# Designing an antibody Fv against a hemerythrin-like protein

The target was a hemerythrin-like domain-containing protein from Acidihalobacter.

Target sequence: MNHFDQAFLGEHREMEARLEGLEELAGGGHWDKAAEIVARQKAHLVHHIDVEERIVYPAFETVADDEGRRTLAFLRKRHQELPVFFDELADAVAAHDHQDVQDTLQTLLRIVADHHATEERDVFPLFEPESRLQAVGERAASELEGAV

Starting Fv: VH: EVKLHQSGAELVNPGASVKISCKAPGYTFTGNTIEWVKQRPGHGLEWIGEIYLGNGRTNYNEKFKDKATFTADTSSNTAYMQLSSLTSDDSAVYYCAKDSGVYWGQGTTVTVSS VL: DIELTQSPSSMYASLGERVTITCKASQDVLGRLNWFQQKPGKSPKTLIYHADDLNDGVPSRFSGSGSGQDYSLIISSLEFEDMGIYYCLQGFGLRWTFGGGTKLELK

Predicted complex (target, then binder):
């Protein structure tokens, strides 16, 4: 597994796992801890989106066909939506509303999983250890691992 | 403009098999798929399944898994669907589609004589 | 399977009228919803993909909207050439399902 995969797949799995753990925290009344996790995951998300929008997506776009460009447009739309869903989750946690947390979290988990799966299937393979985009992928991985 | 060219209409006897082709422009990504769809008057559209052109992986609707077989020839950019043990219920127009349904073939009419 | 329920199943509309066709999914389809038109004896022509993206060569009077389970196709000002049947479609990469169609006739 190359550096690009380690960095980007690692963050995808970490975010999925942290979000999945929130249901139990809220169910147990651990609202301060849940709020900290939501805020931390949103900060990681914003950084992740920034690296993808500045480095990964433009590089992919240079080699994409029309199908790839349509996929990329959809992924960019999802990037506009994701921070809003995190804010809705944060609001539900702040309100100590168990049902709203469960409803919002189920929606967010599905959106995140679909977004991650689409990137992993259609975008990330172009950054594998091959001659095309490997160097750009290394730069993206280094930036992702940088300050958050 | 992407164009999907399907083979011509088929008139066949019950119990026979037919093979429909769908030729597409060159493929560049492993995620490229060809979808197959059945349309009969009064029955709407039914998804038969898909084939991934990069690796030949198939995914069939359970209803059609014993009826349809997908293959592909990447050197000619052509996908195939074989329909076996034909009955009158198989009389339909069959479409191929690409790019998640953004592009459609012109359709192939299969008529199973009674 | 995810069921798609279109409304109405058929309708009559006048030239210049605003037409709205709806598609309700039995589950959240995450904006992975296409609309296509089919005229008698012709192949499908995709109008909208990914809920609200206009396909190349499709007139701007067509638009799509919606999220989650509820989606709409809108024709802002009906033209004679818009007669036909409209379908919604979902399920990219797992199992496709189709709406039952909406027949649009000029009146």
């Amino acid at each position: 597994m190359n550096h690009f995969d380690q960095a980007f797949l690692g963050e995808h799995r970490e975010m999925e796992a942290r979000l999945e753990g929130l249901e139990e925290l809220a169910g147990g009344g651990h609202w301060d801890k849940a709020a900290e996790i939501v805020a931390r995951q949103k900060a990681h998300l914003v950084h992740h989106i920034d690296v993808e929008e500045r480095i990964v997506y433009p590089a992919f776009e240079t080699v994409a066909d029309d199908e790839g460009r349509r996929t990329l447009a959809f992924l960019r739309k999802r990037h506009q939506e994701l921070p809003v869903f995190f804010d809705e989750l944060a609001d539900a946690v702040a309100a100590h509303d168990h049902q709203d947390v469960q409803d919002t979290l189920q929606t967010l988990l599905r959106i995140v999983a679909d977004h991650h799966a689409t990137e992993e299937r259609d975008v990330f393979p172009l950054f594998e250890p091959e001659s095309r985009l490997q160097a750009v992928g290394e730069r993206a991985a280094s930036e992702l691992e940088g300050a958050v | 403009e992407v164009k999907l060219h399907q083979s011509g209409a088929e008139l066949v006897n019950p119990g026979a098999s037919v093979k429909i082709s769908c030729k597409a422009p060159g493929y560049t990504f492993t995620g490229n798929t060809i979808e197959w769809v059945k349309q009969r008057p009064g029955h709407g559209l039914e998804w038969i399944g898909e084939i991934y052109l990069g690796n030949g992986r198939t995914n069939y609707n359970e209803k059609f898994k014993d009826k349809a077989t997908f293959t592909a020839d990447t050197s000619s950019n052509t996908a195939y669907m074989q329909l076996s043990s034909l009955t009158s219920d198989d009389s339909a127009v069959y479409y191929c589609a690409k790019d998640s349904g953004v592009y459609w073939g012109q359709g192939t009419t299969v008529t199973v004589s009674s | 399977d995810i069921e798609l329920t279109q409304s109405p199943s058929s309708m009559y509309a006048s030239l210049g009228e605003r037409v709205t066709i709806t598609c309700k999914a039995s589950q959240d389809v995450l904006g992975r919803l296409n609309w296509f038109q089919q005229k008698p004896g012709k192949s499908p022509k995709t109008l909208i993909y990914h809920a609200d993206d206009l396909n190349d060569g499709v007139p701007s009077r067509f638009s799509g909207s919606g999220s989650g389970q509820d989606y709409s196709l809108i024709i802002s000002s009906l033209e004679f050439e818009d007669m036909g049947i409209y379908y919604c479609l979902q399920g990219f990469g797992l199992r496709w399902t189709f709406g039952g169609g909406t027949k649009l006739e000029l009146k």

Every structure and outcome here was computed rather than measured, with effects on binding inferred from models of the complex.

## The first loop of each chain

We began with the swap H:F29->L. (H: and L: mark the heavy and light chains, target residues have no prefix, and each chain is numbered sequentially.) This CDR-H1 phenylalanine rested against F60, A64, D65 and L126. The calculation disfavored the variant and could not place it reliably, so we kept the starting design as the current lead. Leucine may have been too small for that largely hydrophobic patch.

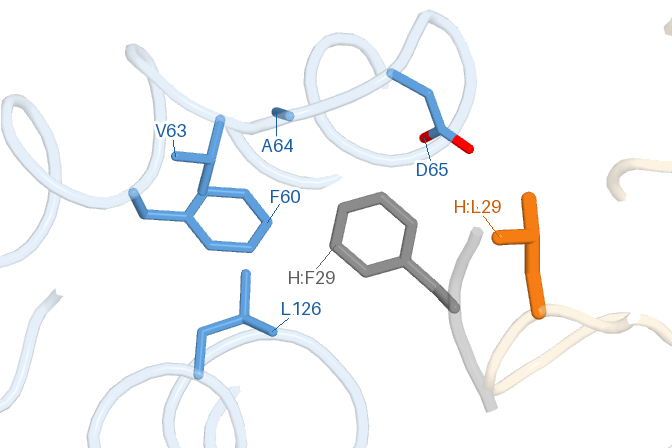
H:F29->L beside F60, V63, A64, D65 and L126, with the old side chain gray, the new one orange and target residues blue. Only one of the repeated predictions is pictured each time, with dashes for its possible hydrogen bonds; only those that persist from model to model count as bonds in the text.

Next came L:D28->Q in CDR-L1, where the aspartate only grazed R110. It was disfavored, with no dependable model of the complex. Perhaps a negative charge near that arginine helped even without close contact.

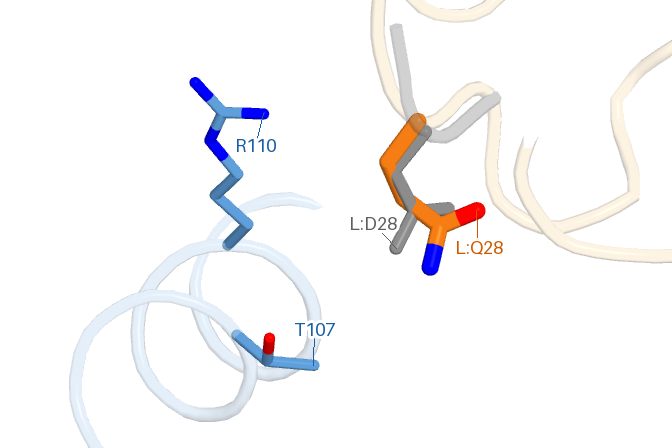
L:D28->Q with target residues T107 and R110.

H:N32->E replaced a CDR-H1 asparagine at the fringe of D65 and E67. The calculation disfavored it, leaving its placement uncertain. Repulsion from those acids was plausible, as was the loss of a residue that suited the loop.

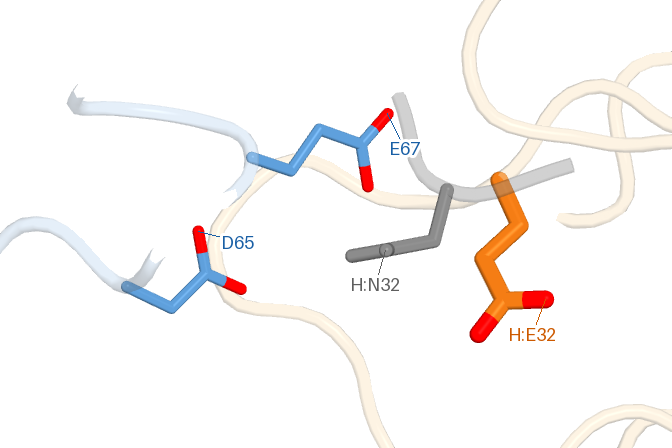
H:N32->E near D65 and E67.

## The light chain and the target's helices

In L:L30->F + L:F92->L, the CDR-L1 leucine had lain against R110, I111 and D114, its backbone hydrogen-bonded to R78. The CDR-L3 phenylalanine had no consistent partner. This pair was strongly favored and became the current lead.

L:F30 kept the backbone bond and the R110 and I111 contacts, and reached F85 and T107. L:L92 now covered D114, while H:D99 gained a backbone hydrogen bond to E67. Better filling of a hydrophobic patch was a likely explanation, though neither swap was tested alone.

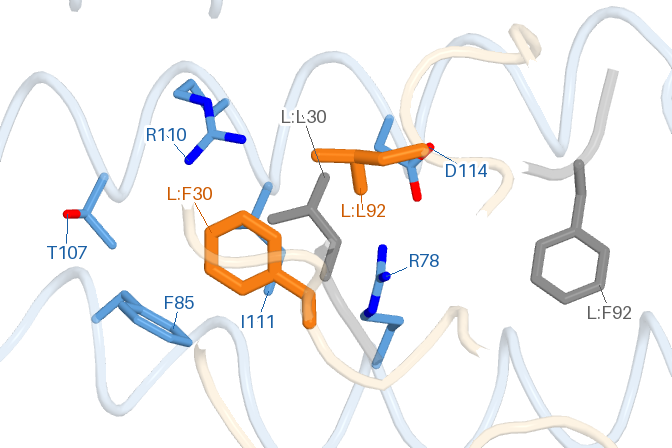
L:L30->F + L:F92->L among R78, F85, T107, R110, I111 and D114.

L:F30->W then enlarged the ring lying against F85, T107, R110 and I111. The calculation strongly disfavored it. No convincing complex emerged, suggesting that the site had room for phenylalanine but not for the bulkier indole.

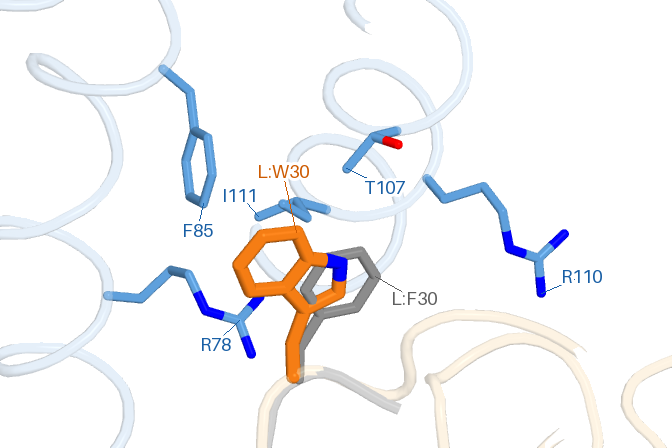
L:F30->W with R78, F85, T107, R110 and I111.

In CDR-L2, L:D56->E lengthened an acid that just brushed R70. The calculation was essentially indifferent, and the current lead stood. The glutamate found no regular partner, although L:L94 picked up T118. With the charge preserved, this peripheral position apparently tolerated either length.

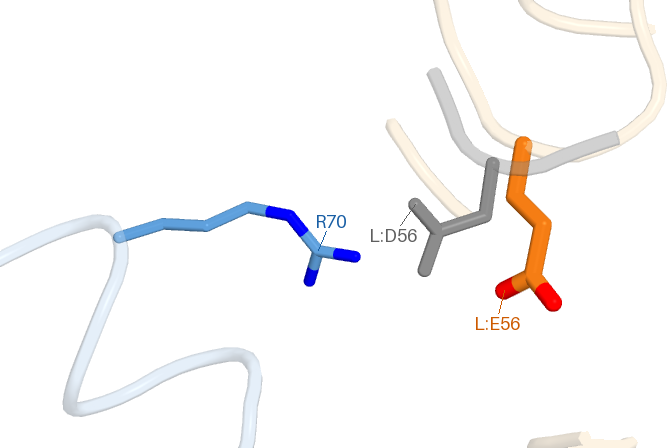
L:D56->E near R70.

L:V29->W + L:G91->A altered a CDR-L1 valine with no persistent target contact and a CDR-L3 glycine that skimmed D114. The combination was heavily disfavored and could not be positioned with confidence. Either addition of bulk might have distorted the loops around L:F30 and L:L92.

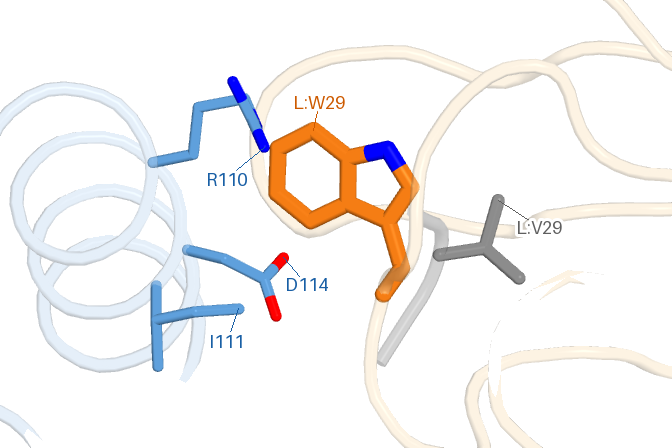
L:V29->W, part of a paired swap, with R110, I111 and D114.

## CDR-H2 and the surroundings of E67 and R70

H:G54->R put a long, basic side chain in CDR-H2, where glycine had made no lasting contact. The calculation favored it, and we carried it forward. The arginine lay against L126 and formed a salt bridge with E128. It probably suited the site because its hydrocarbon stem could cover the leucine while its tip reached the acid.

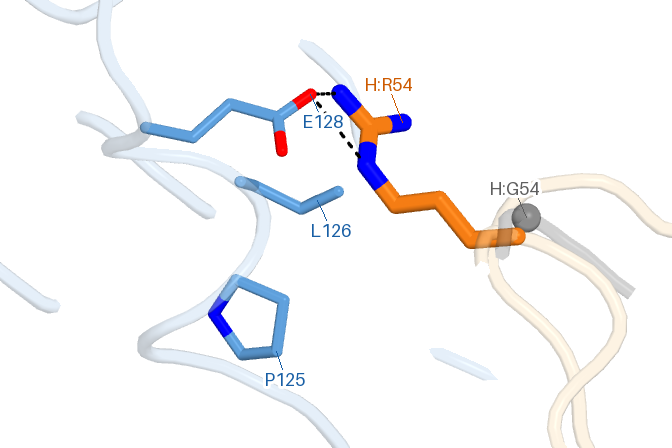
H:G54->R beside P125, L126 and E128.

L:Y49->H changed a framework tyrosine that leaned on R70. This variant was disfavored. Histidine still touched R70, but the salt bridges from H:K98 to E67 and from H:D99 to R70 disappeared. Binder acids also approached target acids, H:D99 near D65 and L:D56 near D66. The larger ring may have held R70 in place for the surrounding charge network.

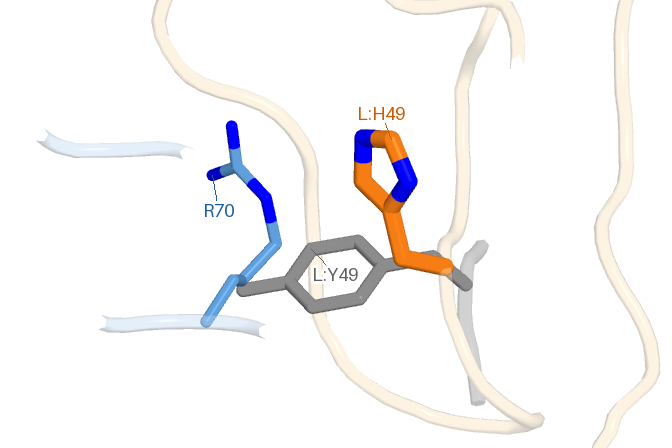
L:Y49->H against R70.

With H:N32->P we returned to the CDR-H1 asparagine, now in glancing contact with E67. The calculation disfavored the swap. Proline made no regular contact, and although H:F29 gained packing on L126, H:E35 lost its salt bridge to R121 and H:Y52 left P125. Since glutamate had also fared poorly here, asparagine may have supported the loop's shape.

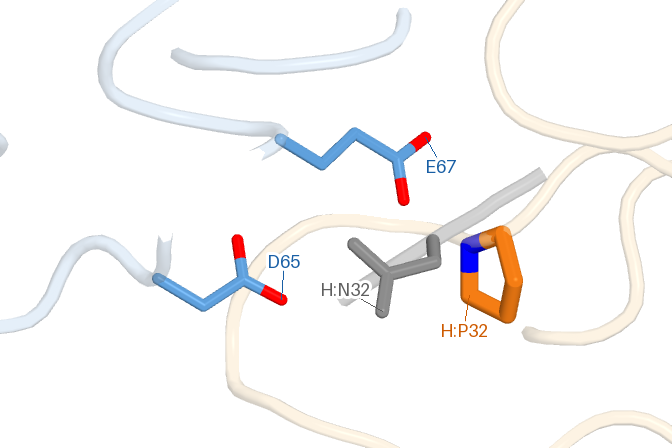
H:N32->P near D65 and E67.

## Charged contacts and their neighbors

L:R32->P replaced a well-connected CDR-L1 arginine. It packed against F74 and D114, formed a salt bridge with D114 and hydrogen-bonded to T118, despite sitting near the positive R78. The variant was strongly disfavored.

Of those contacts, proline kept only F74. H:T30 reached F60 and L:D52 paired with K77, but the links from H:E35 to R121, H:Y52 to P125 and L:F30 to R110 were lost. Arginine's reach and polar tip seemed to anchor a wider area.

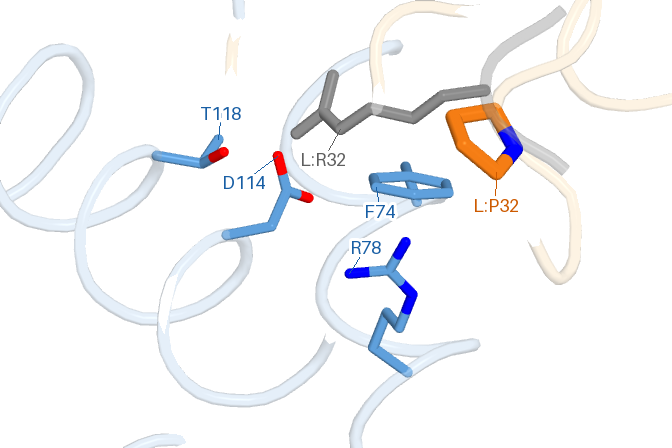
L:R32->P with F74, R78, D114 and T118.

In CDR-H3, H:V102->Q exchanged a valine nestled against R70 for a longer, polar residue. The calculation disfavored this. Glutamine only skirted D66, E67 and R70, and the H:K98 and H:D99 salt bridges to E67 and R70 broke. New contacts elsewhere, including a hydrogen bond from H:S100 to E67, did not compensate. As with L:Y49, snug packing around R70 appeared to support the charge pairs.

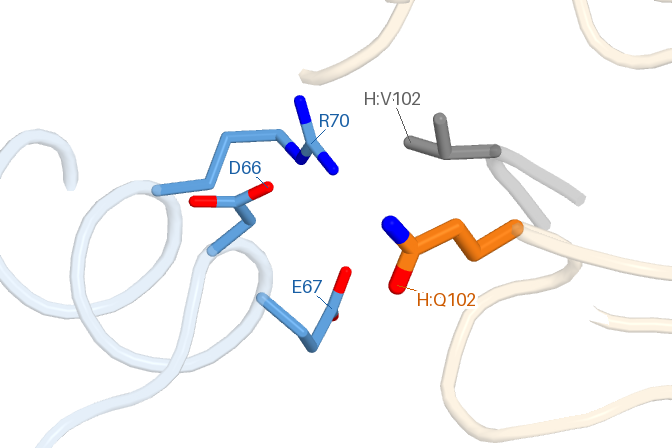
H:V102->Q near D66, E67 and R70.

L:R32->V + L:L92->N changed both the arginine bonded to D114 and T118 and the leucine resting on D114. The pair was sharply disfavored and yielded no trustworthy binding geometry. Valine, like proline, could not supply arginine's polar bonds, but the asparagine might also have contributed.

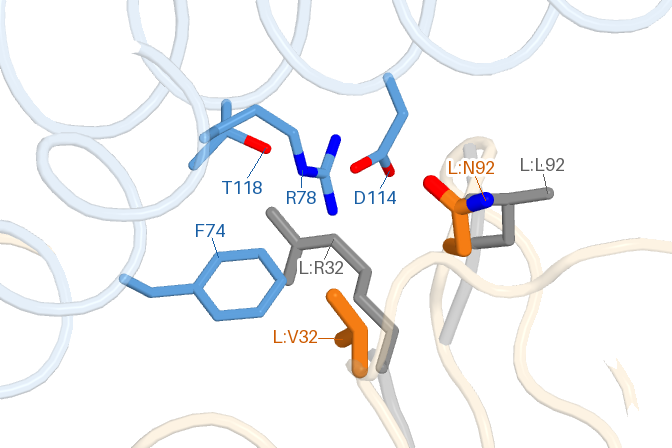
L:R32->V + L:L92->N, overlaid on the earlier design's pose, with F74, R78, D114 and T118.

H:K98->F put an aromatic ring in place of the CDR-H3 lysine that formed a salt bridge with E67. The calculation disfavored it by a wide margin. Phenylalanine hardly reached E67, and the contacts of H:E35 with R121 and H:Y52 with P125 vanished. Losing the charge probably hurt, and the rigid ring may have shifted the heavy chain too.

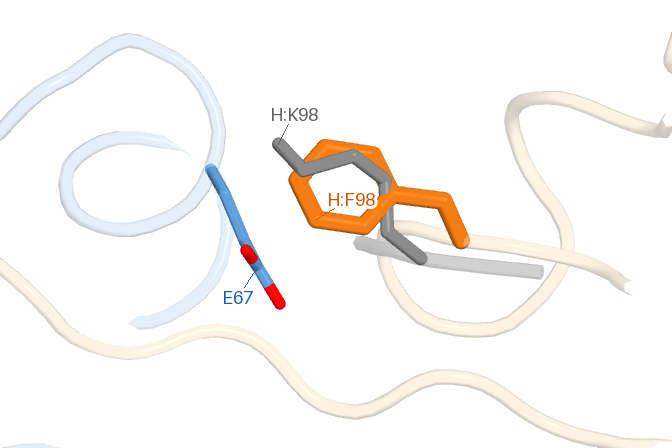
H:K98->F beside E67.

## The heavy chain around R121 and E67

H:Y52->R replaced a CDR-H2 tyrosine that sat on P125 and hydrogen-bonded to the backbone of R121. It was favored by the calculation and became the current lead.

The arginine gave up those interactions and packed against R121 itself. Meanwhile H:F29 reached V63, and H:T30 gained packing on F60 and a hydrogen bond to the D65 backbone. Arginine against arginine did not obviously explain the gain. The nearby H:E35 and H:E50 may have offset the charge while CDR-H1 settled more closely.

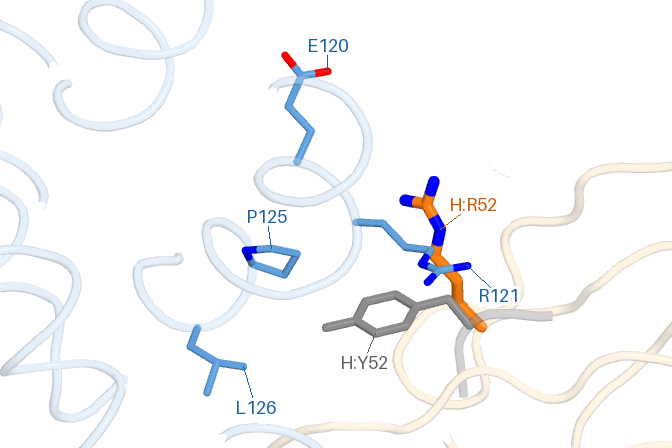
H:Y52->R with E120, R121, P125 and L126.

H:G31->K + H:E50->K introduced lysines at a CDR-H1 glycine on the edge of E67 and a CDR-H2 glutamate salt-bridged to R121. The calculation strongly disfavored the variant and found no reliable arrangement for it. Reversing the charge beside R121 was the likelier cause, though crowding at the glycine could not be excluded.

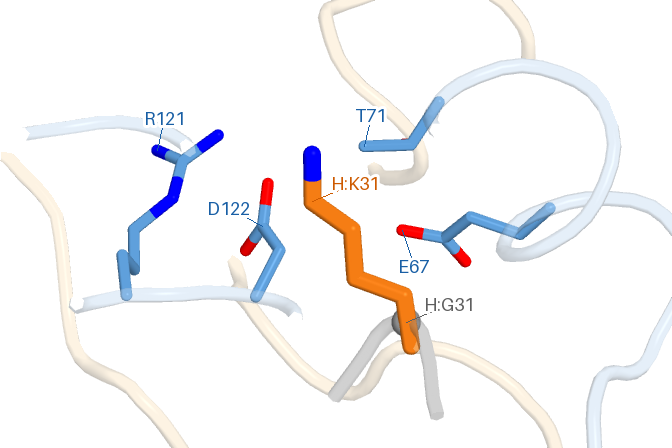
H:G31->K, part of a paired swap, overlaid on the earlier design's pose with E67, T71, R121 and D122.

H:K98->M revisited the lysine paired with E67, using a flexible, neutral side chain of similar shape. This swap was disfavored. Methionine only grazed E67, and although H:D99 gained packing on R70, it lost its backbone hydrogen bond to E67. H:T30 also lost its bond to the D65 backbone. Together with the phenylalanine result, this pointed to a need for positive charge.

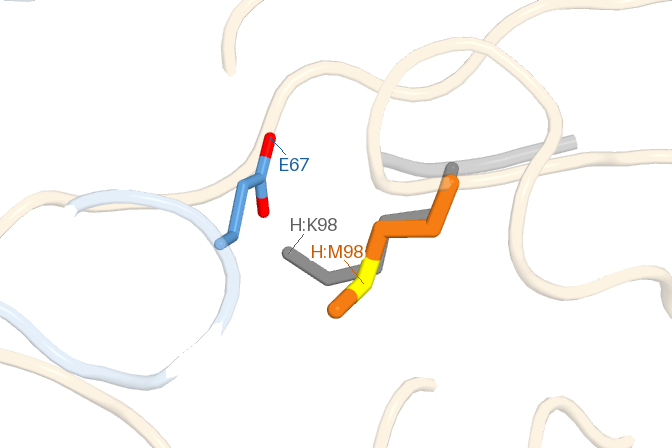
H:K98->M beside E67.

## What this target wants from a binder

The best design carried L:L30->F + L:F92->L + H:G54->R + H:Y52->R. The calculation strongly favored it over the start and modelled its interface with confidence.

Final Fv: VH: EVKLHQSGAELVNPGASVKISCKAPGYTFTGNTIEWVKQRPGHGLEWIGEIRLRNGRTNYNEKFKDKATFTADTSSNTAYMQLSSLTSDDSAVYYCAKDSGVYWGQGTTVTVSS VL: DIELTQSPSSMYASLGERVTITCKASQDVFGRLNWFQQKPGKSPKTLIYHADDLNDGVPSRFSGSGSGQDYSLIISSLEFEDMGIYYCLQGLGLRWTFGGGTKLELK

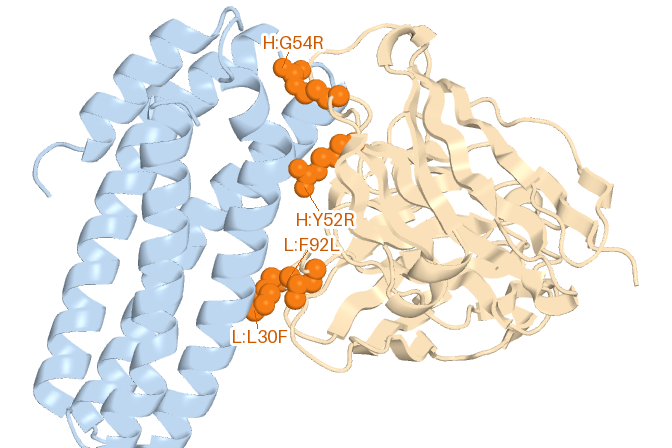
The final complex, with the target pale blue, the binder pale orange and side chains that differ from the start as orange spheres.

The predictions favored well-fitted hydrophobic groups: H:F29 near V63 and L126, and L:F30 against F85 and I111, the latter introduced together with L:L92 over D114. Around R70, they preferred L:Y49 and H:V102, whose packing appeared to support the salt bridge from H:D99.

They also favored matched charges, with H:K98 facing E67, L:R32 facing D114 and H:R54 facing E128. R121 was met by the acids H:E35 and H:E50, with H:R52 preferred to tyrosine alongside it.

The calculations argued against removing those charge partners, shrinking H:F29, enlarging L:F30 to tryptophan or disturbing the packing around R70. Even lightly engaged residues such as H:N32 and L:D28 were better kept, so sparse contact alone did not mark a position as free to change.